Designing a Minibinder for an Archaeal Roadblock/LAMTOR2 Protein

The target is a Roadblock/LAMTOR2 domain-containing protein from Archaea.

Target sequence: MKPFFQEFCDKVITLDKSIRFAGIADEDGKLMATAERKGLKPLLNPEERAQYAITAATRQYTRLRWEYLLGRINYAMSHYAKLIRATIPIADENSRLSYVLLLSFDVDGENVHNVIMKKIIPLVRKNMGKFLEEHTRTNP

Starting binder sequence: LINEEQIYVLKRLARRLKEEFPNVSKKRLKERARKHFMIYADDVAESQEFSDEEKEELRKEILEKAKELMSN

Computed backbone of the complex, before any changes:
């Protein structure tokens, strides 16, 4: 049996051909699981990926600060010449971070916003109960 | 200028950097950590409706606290 985080990342990678990478980090940026498009050479080595996960998790705290006014954050995106990155915070009802979903896409992906909003976000929201259960189990 | 929430984040960040890179020299770890702390400091400063002077003071306070946390 695969752990929940790995099964989730494996599912996300199948949602659209433009998705290169899906990972889950906890609120401290510890990587819990990753999945990559088959046959793709990662742009980041393992140490670089670990540092990125730490940065990505840390940056969510400032973003979540505004949810009391702006409502639940969906995603943040960075568009590079070689890559599109996105992050989706997974937070409880009090805007406290539990995990962050890390995503990367082909730079020429046409409908990345729609892929995120129509395919990925619904899957995250559908699984919120499981994410919160996992967080409680590892943080009693 | 820095608040309890920001101190909490800095403590978690410092702990995570030490845990993730236990075999990196103390000097190299501090160099790596500075990058992460600068990103956070810039994010906090830009999220505030402060003057440019207040933003710079906030960055200084965050970086000084971060330096203290990494020395432990």
């Amino acid at each position: 049996m695969k752990p929940f985080f790995q099964e989730f990342c494996d599912k996300v990678i199948t949602l659209d051909k433009s998705i290169r990478f899906a990972g889950i980090a906890d609120e401290d940026g510890k990587l819990m699981a990753t999945a990559e498009r088959k046959g793709l050479k990662p742009l980041l080595n393992p140490e670089e990926r670990a540092q990125y996960a730490i940065t990505a998790a840390t940056r969510q705290y400032t973003r979540l600060r505004w949810e009391y006014l702006l409502g639940r954050i969906n995603y943040a995106m960075s568009h590079y010449a070689k890559l599109i990155r996105a992050t989706i915070p997974i937070a409880d009802e009090n805007s406290r971070l539990s995990y962050v979903l890390l995503l990367s896409f082909d730079v020429d992906g046409e409908n990345v916003h729609n892929v995120i909003m129509k395919k990925i976000i619904p899957l995250v929201r559908k699984n919120m109960g499981k994410f919160l259960e996992e967080h409680t189990r590892t943080n009693p | 200028l820095i608040n309890e929430e920001q101190i909490y984040v800095l403590k978690r960040l410092a702990r995570r950097l030490k845990e993730e890179f236990p075999n990196v020299s103390k000097k190299r770890l501090k160099e790596r950590a500075r990058k992460h702390f600068m990103i956070y400091a810039d994010d906090v400063a830009e999220s505030q409706e402060f003057s440019d002077e207040e933003k710079e003071e906030l960055r200084k306070e965050i970086l000084e606290k971060a330096k203290e946390l990494m020395s432990n």

All structures and binding outcomes described here are computed predictions rather than measurements.

(1) The first candidate is built from the starting binder, the initial baseline, with tyrosine in place of Glu5 and asparagine in place of Arg12. It is predicted to be a much weaker binder. Both original residues lie in helix 1 and form salt bridges, Glu5 with target Arg65 and Arg12 with target Glu27 and Asp28. Neutral replacements cannot supply these charge pairs, which may explain why the candidate finds no reliable position on the target.

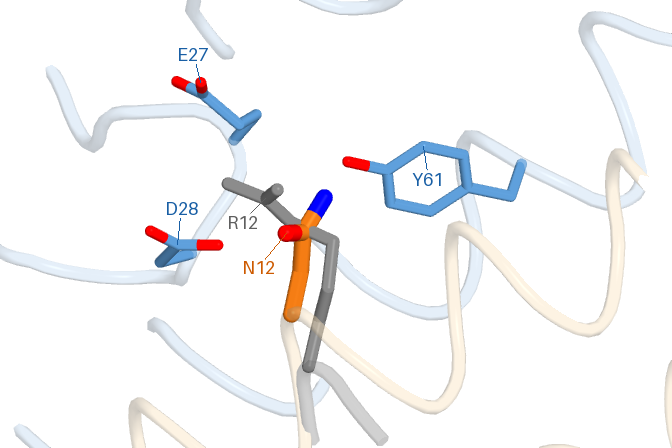
Asparagine (orange, new) in place of binder Arg12 (gray, old), with target Glu27, Asp28 and Tyr61 in blue. Only one of the repeated predictions is pictured each time, with dashes for its possible hydrogen bonds; some don't hold up in repeat predictions, and the text doesn't count them.

(2) Introduce phenylalanine in place of Glu5 and glutamate in place of Gln48, and the result is a predicted improvement in binding. Phe5 gives up the salt bridge to target Arg65 and rests against target Tyr61. In helix 2, where Gln48 made no lasting contact, Glu48 takes over the pairing with Arg65. The binder thus appears to gain an aromatic contact while keeping a charge pair. Both changes enter the baseline.

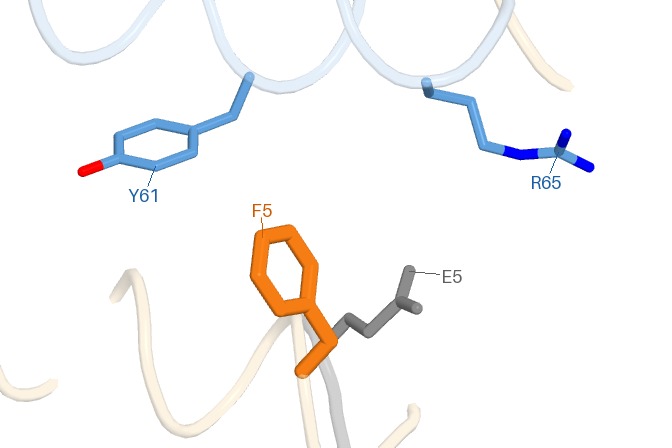
Phenylalanine in place of binder Glu5, with target Tyr61 and Arg65.

(3) With glutamate in place of Phe5 and aspartate in place of Ser47, predicted binding goes down sharply. Glu5 only grazes target Tyr61. Asp47, in helix 2, keeps the serine's hydrogen bond to target Trp66, lies against that residue and adds a salt bridge to target Arg65, while binder Asp43 loses touch with target Thr62. The new salt bridge evidently does not compensate, perhaps because the aromatic contact is worth more. The baseline stands.

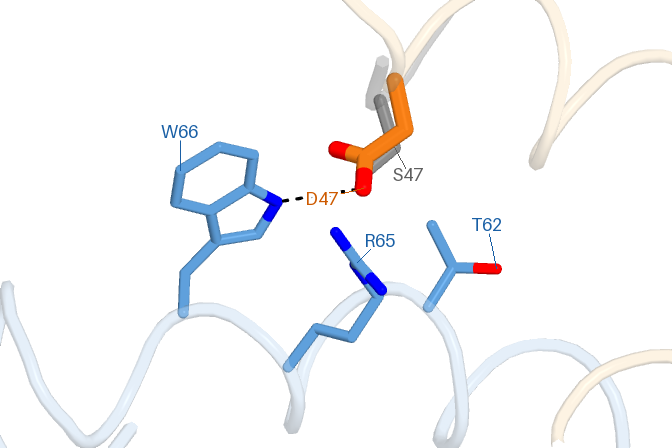
Aspartate in place of binder Ser47, with target Thr62, Arg65 and Trp66.

(4) The next candidate carries tryptophan in place of Tyr8 and isoleucine in place of Arg32, and is modelled as a stronger binder than the baseline. Tyr8 had no consistent contact, but the larger Trp8 joins binder Phe5 and Val9 around target Tyr61. Ile32, in helix 2, stays against target Gln51, and the arginine's salt bridge to target Glu47 passes to binder Arg28. Nearby contacts shift, with binder His36 gaining a hydrogen bond to Gln51. Fuller burial of Tyr61 plausibly helps, although neither change is tested alone. Both are carried forward.

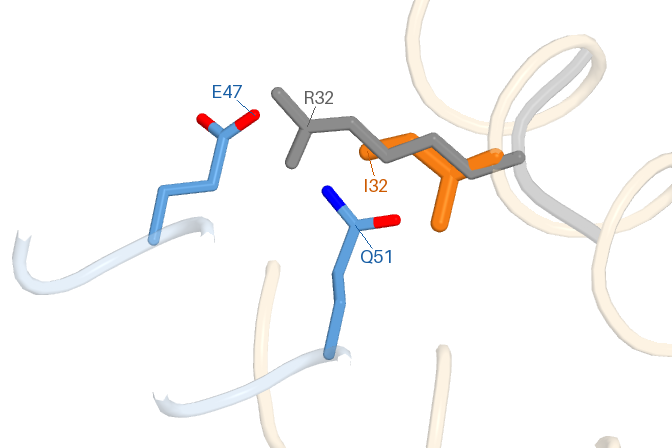
Isoleucine in place of binder Arg32, with target Glu47 and Gln51.

(5) Tyrosine in place of Phe5, together with aspartate in place of Ser47, brings a decline in predicted binding. Tyr5 still meets target Tyr61, and Asp47 keeps the hydrogen bond to target Trp66 while settling against it and target Thr62. These contacts do not explain the decline. Asp47 also appears in candidate 3, so an extra acid beside binder Glu48 may be unfavorable, but position 5 changes both times. Neither change is kept.

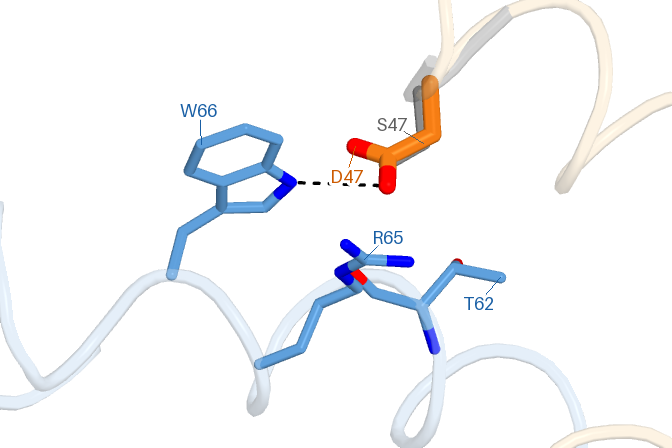
Aspartate in place of binder Ser47, shown alongside target Thr62, Arg65 and Trp66.

(6) If lysine is put in place of Asn23 and tyrosine in place of Arg34, predicted binding stays about level. Neither the loop position 23 nor the helix 2 position 34 engages the target, before or after. Binder Asp43 gains contact with target Thr62 and binder Ile39 loses it with target Thr55, to no apparent net effect. The baseline is retained.

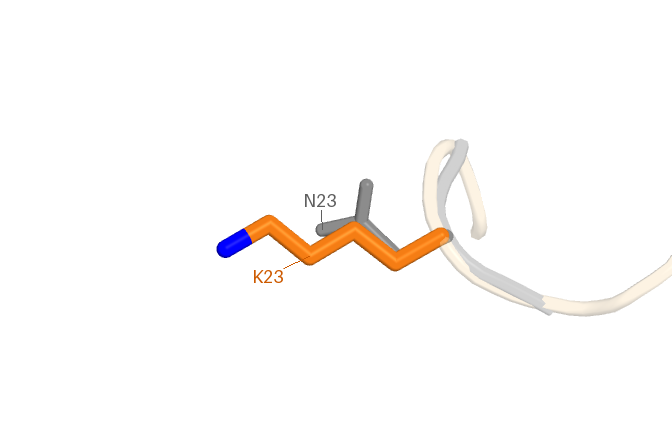
Lysine in place of binder Asn23, with no target residue near enough to draw.

(7) A candidate with lysine in place of Glu56 and methionine in place of Ala66 is predicted to be neither stronger nor weaker. Both positions lie in helix 3 and stay clear of the target, which probably explains why a reversed charge and a larger side chain are tolerated. Binder Asp43 again picks up target Thr62. The changes are not adopted.

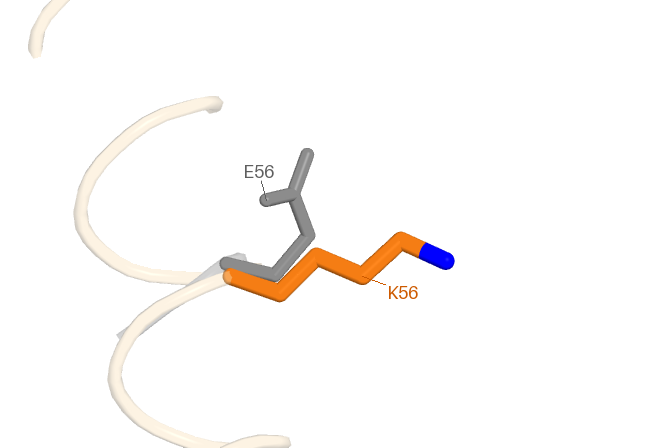
Lysine in place of binder Glu56, with no target residue close enough to show.

(8) Introduce glutamate in place of Asp52 and alanine in place of Ser71, and there is no appreciable shift in computed binding. These are mild changes in helix 3, and neither the old nor the new side chains hold any contact with the target. The baseline remains as it is.

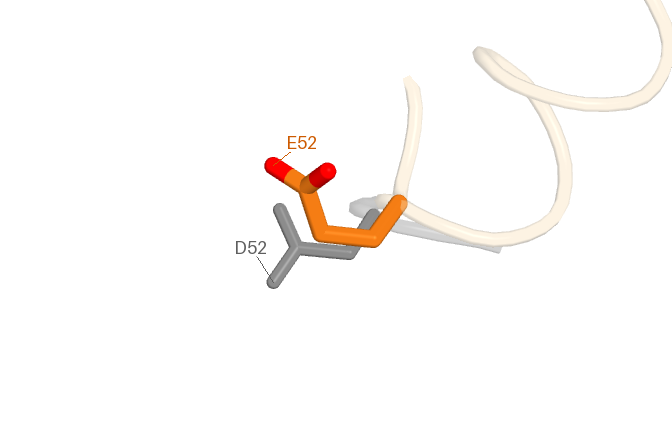
Glutamate in place of binder Asp52, with no target residue within drawing range.

(9) With isoleucine in place of Phe21 and tyrosine in place of His36, predicted binding falls steeply. In the baseline, Phe21 reaches from a loop to target Glu47 and Gln51. His36, in helix 2, lies against target Gln51 and Ile54 and hydrogen-bonds to Gln51 and Thr55. The candidate has no dependable bound arrangement. Isoleucine lacks the flat ring and tyrosine is too long to copy histidine's hydrogen-bond geometry, so either could be responsible. Both are discarded.

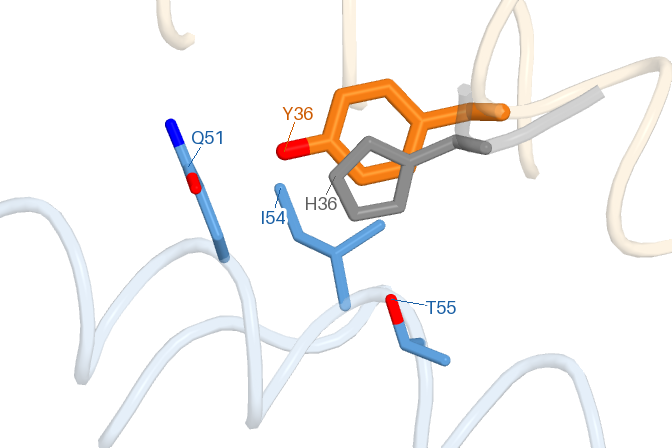
Tyrosine in place of binder His36, with target Gln51, Ile54 and Thr55.

(10) The candidate with tyrosine in place of Arg12 and isoleucine in place of Arg16 is expected to bind far more weakly than the baseline. Arg12 had paired with target Glu27 and Asp28, and Arg16 had stretched along target Asp28, Lys30 and Ile54. As in candidate 1, which also lacks Arg12, the binder cannot be placed with any certainty. The target's acidic loop seems to call for positive charge on helix 1, and the baseline keeps both arginines.

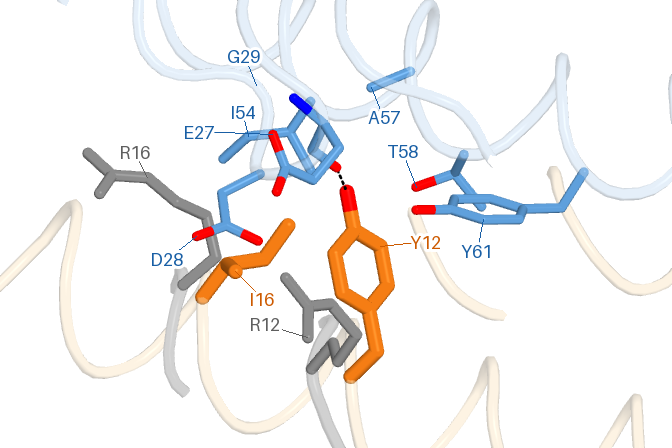
Tyrosine and isoleucine in place of binder Arg12 and Arg16, with target residues including Glu27, Asp28 and Ile54.

(11) Lysine in place of Arg15 and serine in place of Arg16 produce a large decline in predicted binding. Arg15 only brushes target Asp28 in the baseline, and Lys15 makes no regular contact. Ser16 touches Asp28 and hydrogen-bonds to its backbone but no longer reaches target Lys30 or Ile54. Binder Glu20 also loses target Ala50, and binder His36 now bonds to the backbone of target Gln51. Losing the length and charge of Arg16 is the likelier cause, though it is not isolated. The baseline holds.

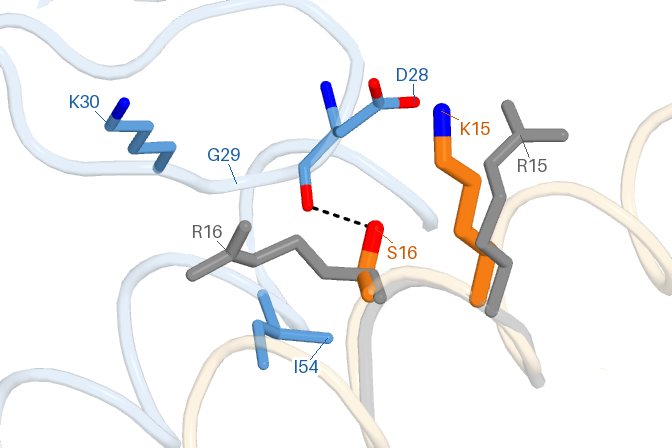
Serine and lysine in place of binder Arg16 and Arg15, with target Asp28, Gly29, Lys30 and Ile54.

(12) If aspartate goes in place of Phe21 and histidine in place of Ile39, predicted binding drops a long way. Phe21 had covered target Glu47 and Gln51, and Ile39, in helix 2, had rested on target Thr55. No trustworthy complex emerges, so any explanation is tentative. Both changes make a nonpolar contact polar, and Asp21 would bring a negative charge near that of Glu47. Neither is carried forward.

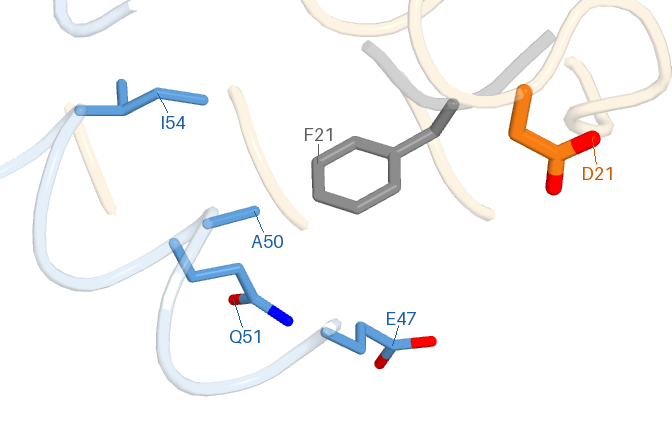
Aspartate in place of binder Phe21, overlaid on the baseline's bound position, with target Glu47, Ala50, Gln51 and Ile54.

(13) Built with threonine in place of His36 and glutamate in place of Asp43, this candidate is modelled as much the weaker binder. The short Thr36 loses the histidine's hydrogen bonds and scarcely reaches target Gln51, Ile54 and Thr55. Glu43, further along helix 2, preserves the salt bridge to target Arg59 and adds contact with target Thr62, though binder Ser47 loses its hydrogen bond to target Trp66. With the charge pair intact, suspicion falls mainly on the loss of His36. The baseline is unchanged.

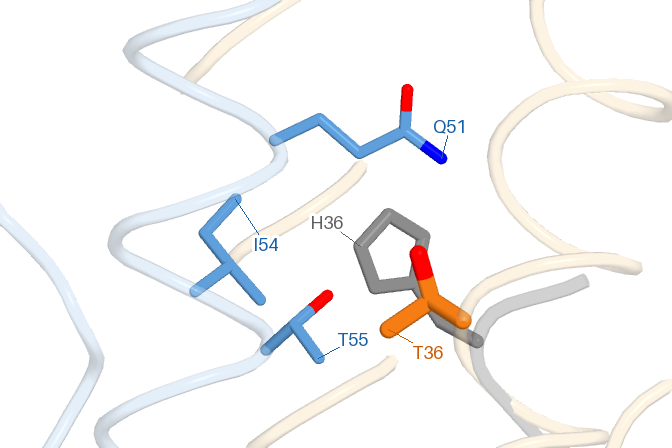
Threonine in place of binder His36, with target Gln51, Ile54 and Thr55.

(14) Introduce phenylalanine in place of Leu13 and leucine in place of Ile32, and computed binding declines. Leu13, in helix 1, only skims target Ile54 and Thr58, whereas Phe13 presses against both and against target Asp28, Ala57 and Tyr61. Leu32 meets target Gln51 as isoleucine did. Binder His36, however, loses its hold on Gln51 and gains a hydrogen bond to target Thr58. The added bulk may displace the binder from a better fit, so more contact need not be an advantage. Both changes are dropped.

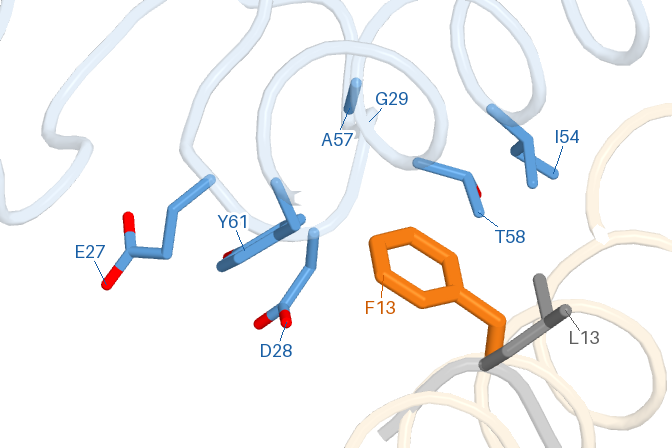
Phenylalanine in place of binder Leu13, with target residues including Asp28, Ile54, Ala57, Thr58 and Tyr61.

(15) With leucine in place of Val9 and valine in place of Asp43, predicted binding goes down heavily. Leu9 remains against target Tyr61. Val43 touches target Arg59 and Thr62 but cannot form the aspartate's salt bridge to Arg59. Hydrogen bonds from binder His36 to target Gln51 and from binder Ser47 to target Trp66 also disappear. The missing charge pair is a plausible cause, although the larger Leu9 could disturb the fit too. The baseline stays in place.

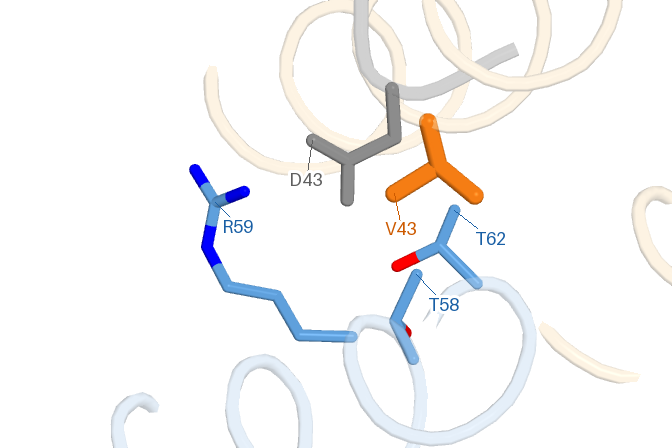
Valine in place of binder Asp43, with the baseline overlaid on the candidate's bound position, beside target Thr58, Arg59 and Thr62.

(16) The candidate bearing threonine in place of Val9 and isoleucine in place of Phe21 is predicted to be far weaker than the baseline. It settles into no convincing position on the target. Threonine resembles valine in shape but puts a hydroxyl where a methyl group was, beside target Tyr61, and isoleucine removes the ring that covered target Glu47 and Gln51. Candidates 9 and 12 also lose both Phe21 and a clear binding position, which implicates the ring without isolating it. Neither change is retained.

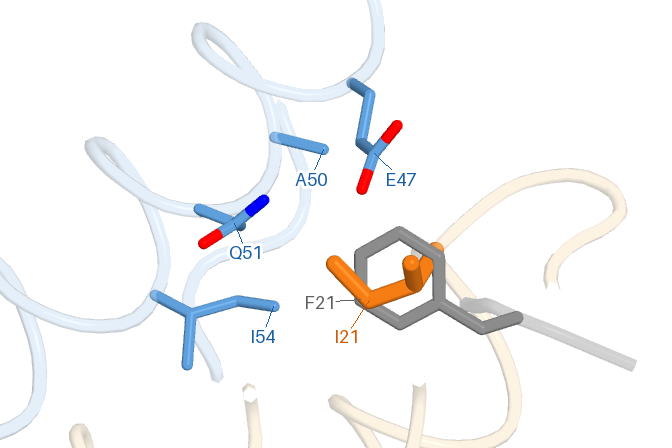
Isoleucine in place of binder Phe21, with target Glu47, Ala50, Gln51 and Ile54.

(17) Glutamine in place of Glu20 and tryptophan in place of Glu48 give a decline in expected binding. Gln20, in helix 1, keeps the contacts with target Ala50 and Ile54. Trp48 lies against target Trp66 but gives up the salt bridge to target Arg65, which binder Phe5 now touches. Binder Ser47 loses its hydrogen bond to Trp66, and binder Ile32 parts from target Gln51. An aromatic contact here seems a poor exchange for the polar ones, and the baseline is kept.

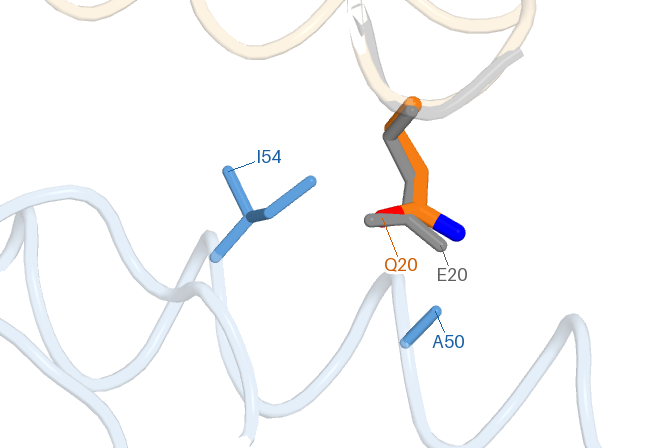
Glutamine in place of binder Glu20, with target Ala50 and Ile54.

The best design overall is candidate 4, which is predicted to bind far better than the starting binder, with a confidently modelled interface. It has phenylalanine in place of Glu5, tryptophan in place of Tyr8, isoleucine in place of Arg32 and glutamate in place of Gln48.

Final binder sequence: LINEFQIWVLKRLARRLKEEFPNVSKKRLKEIARKHFMIYADDVAESEEFSDEEKEELRKEILEKAKELMSN

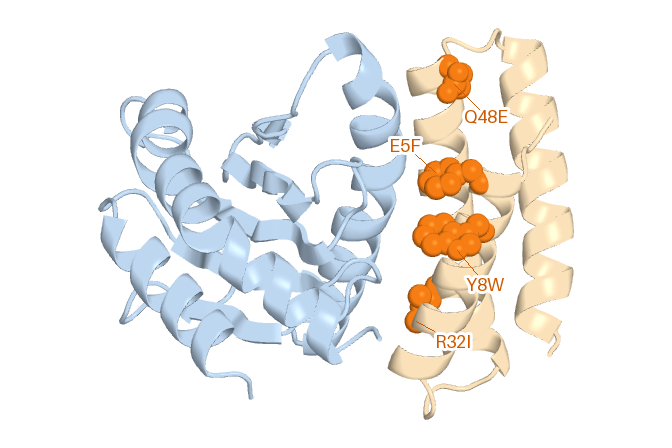
The final complex, with the target in pale blue, the binder in pale orange and the side chains that differ from the start as orange spheres.

Because the changes come in pairs, preferences at single positions remain inferences. On helix 1, the predictions favor aromatic and nonpolar side chains around target Tyr61, supplied by binder Phe5, Trp8 and Val9. They also favor long, positive side chains at binder positions 12 and 16, facing the target's acidic loop at Glu27 and Asp28. Binder Leu17 and Glu20 help cover target Ile54, and the loop that follows appears to need the ring of Phe21 over target Glu47 and Gln51.

On helix 2, the predictions favor binder His36 for hydrogen bonds to target Gln51 and Thr55, with binder Ile32, Ile39 and Tyr40 lying against target Gln51, Thr55 and Thr58, respectively. Complementary charges surround this center, with binder Arg28 opposite target Glu47, binder Asp43 opposite target Arg59 and binder Glu48 opposite target Arg65. A small, neutral serine at binder position 47 suffices for the hydrogen bond to target Trp66.

The predictions argue against removing a charge pair without supplying another, replacing binder Phe21 or His36, enlarging binder Leu13 to phenylalanine, or putting aspartate at binder position 47. The changes tried away from the interface, including those in helix 3, make little difference to predicted binding.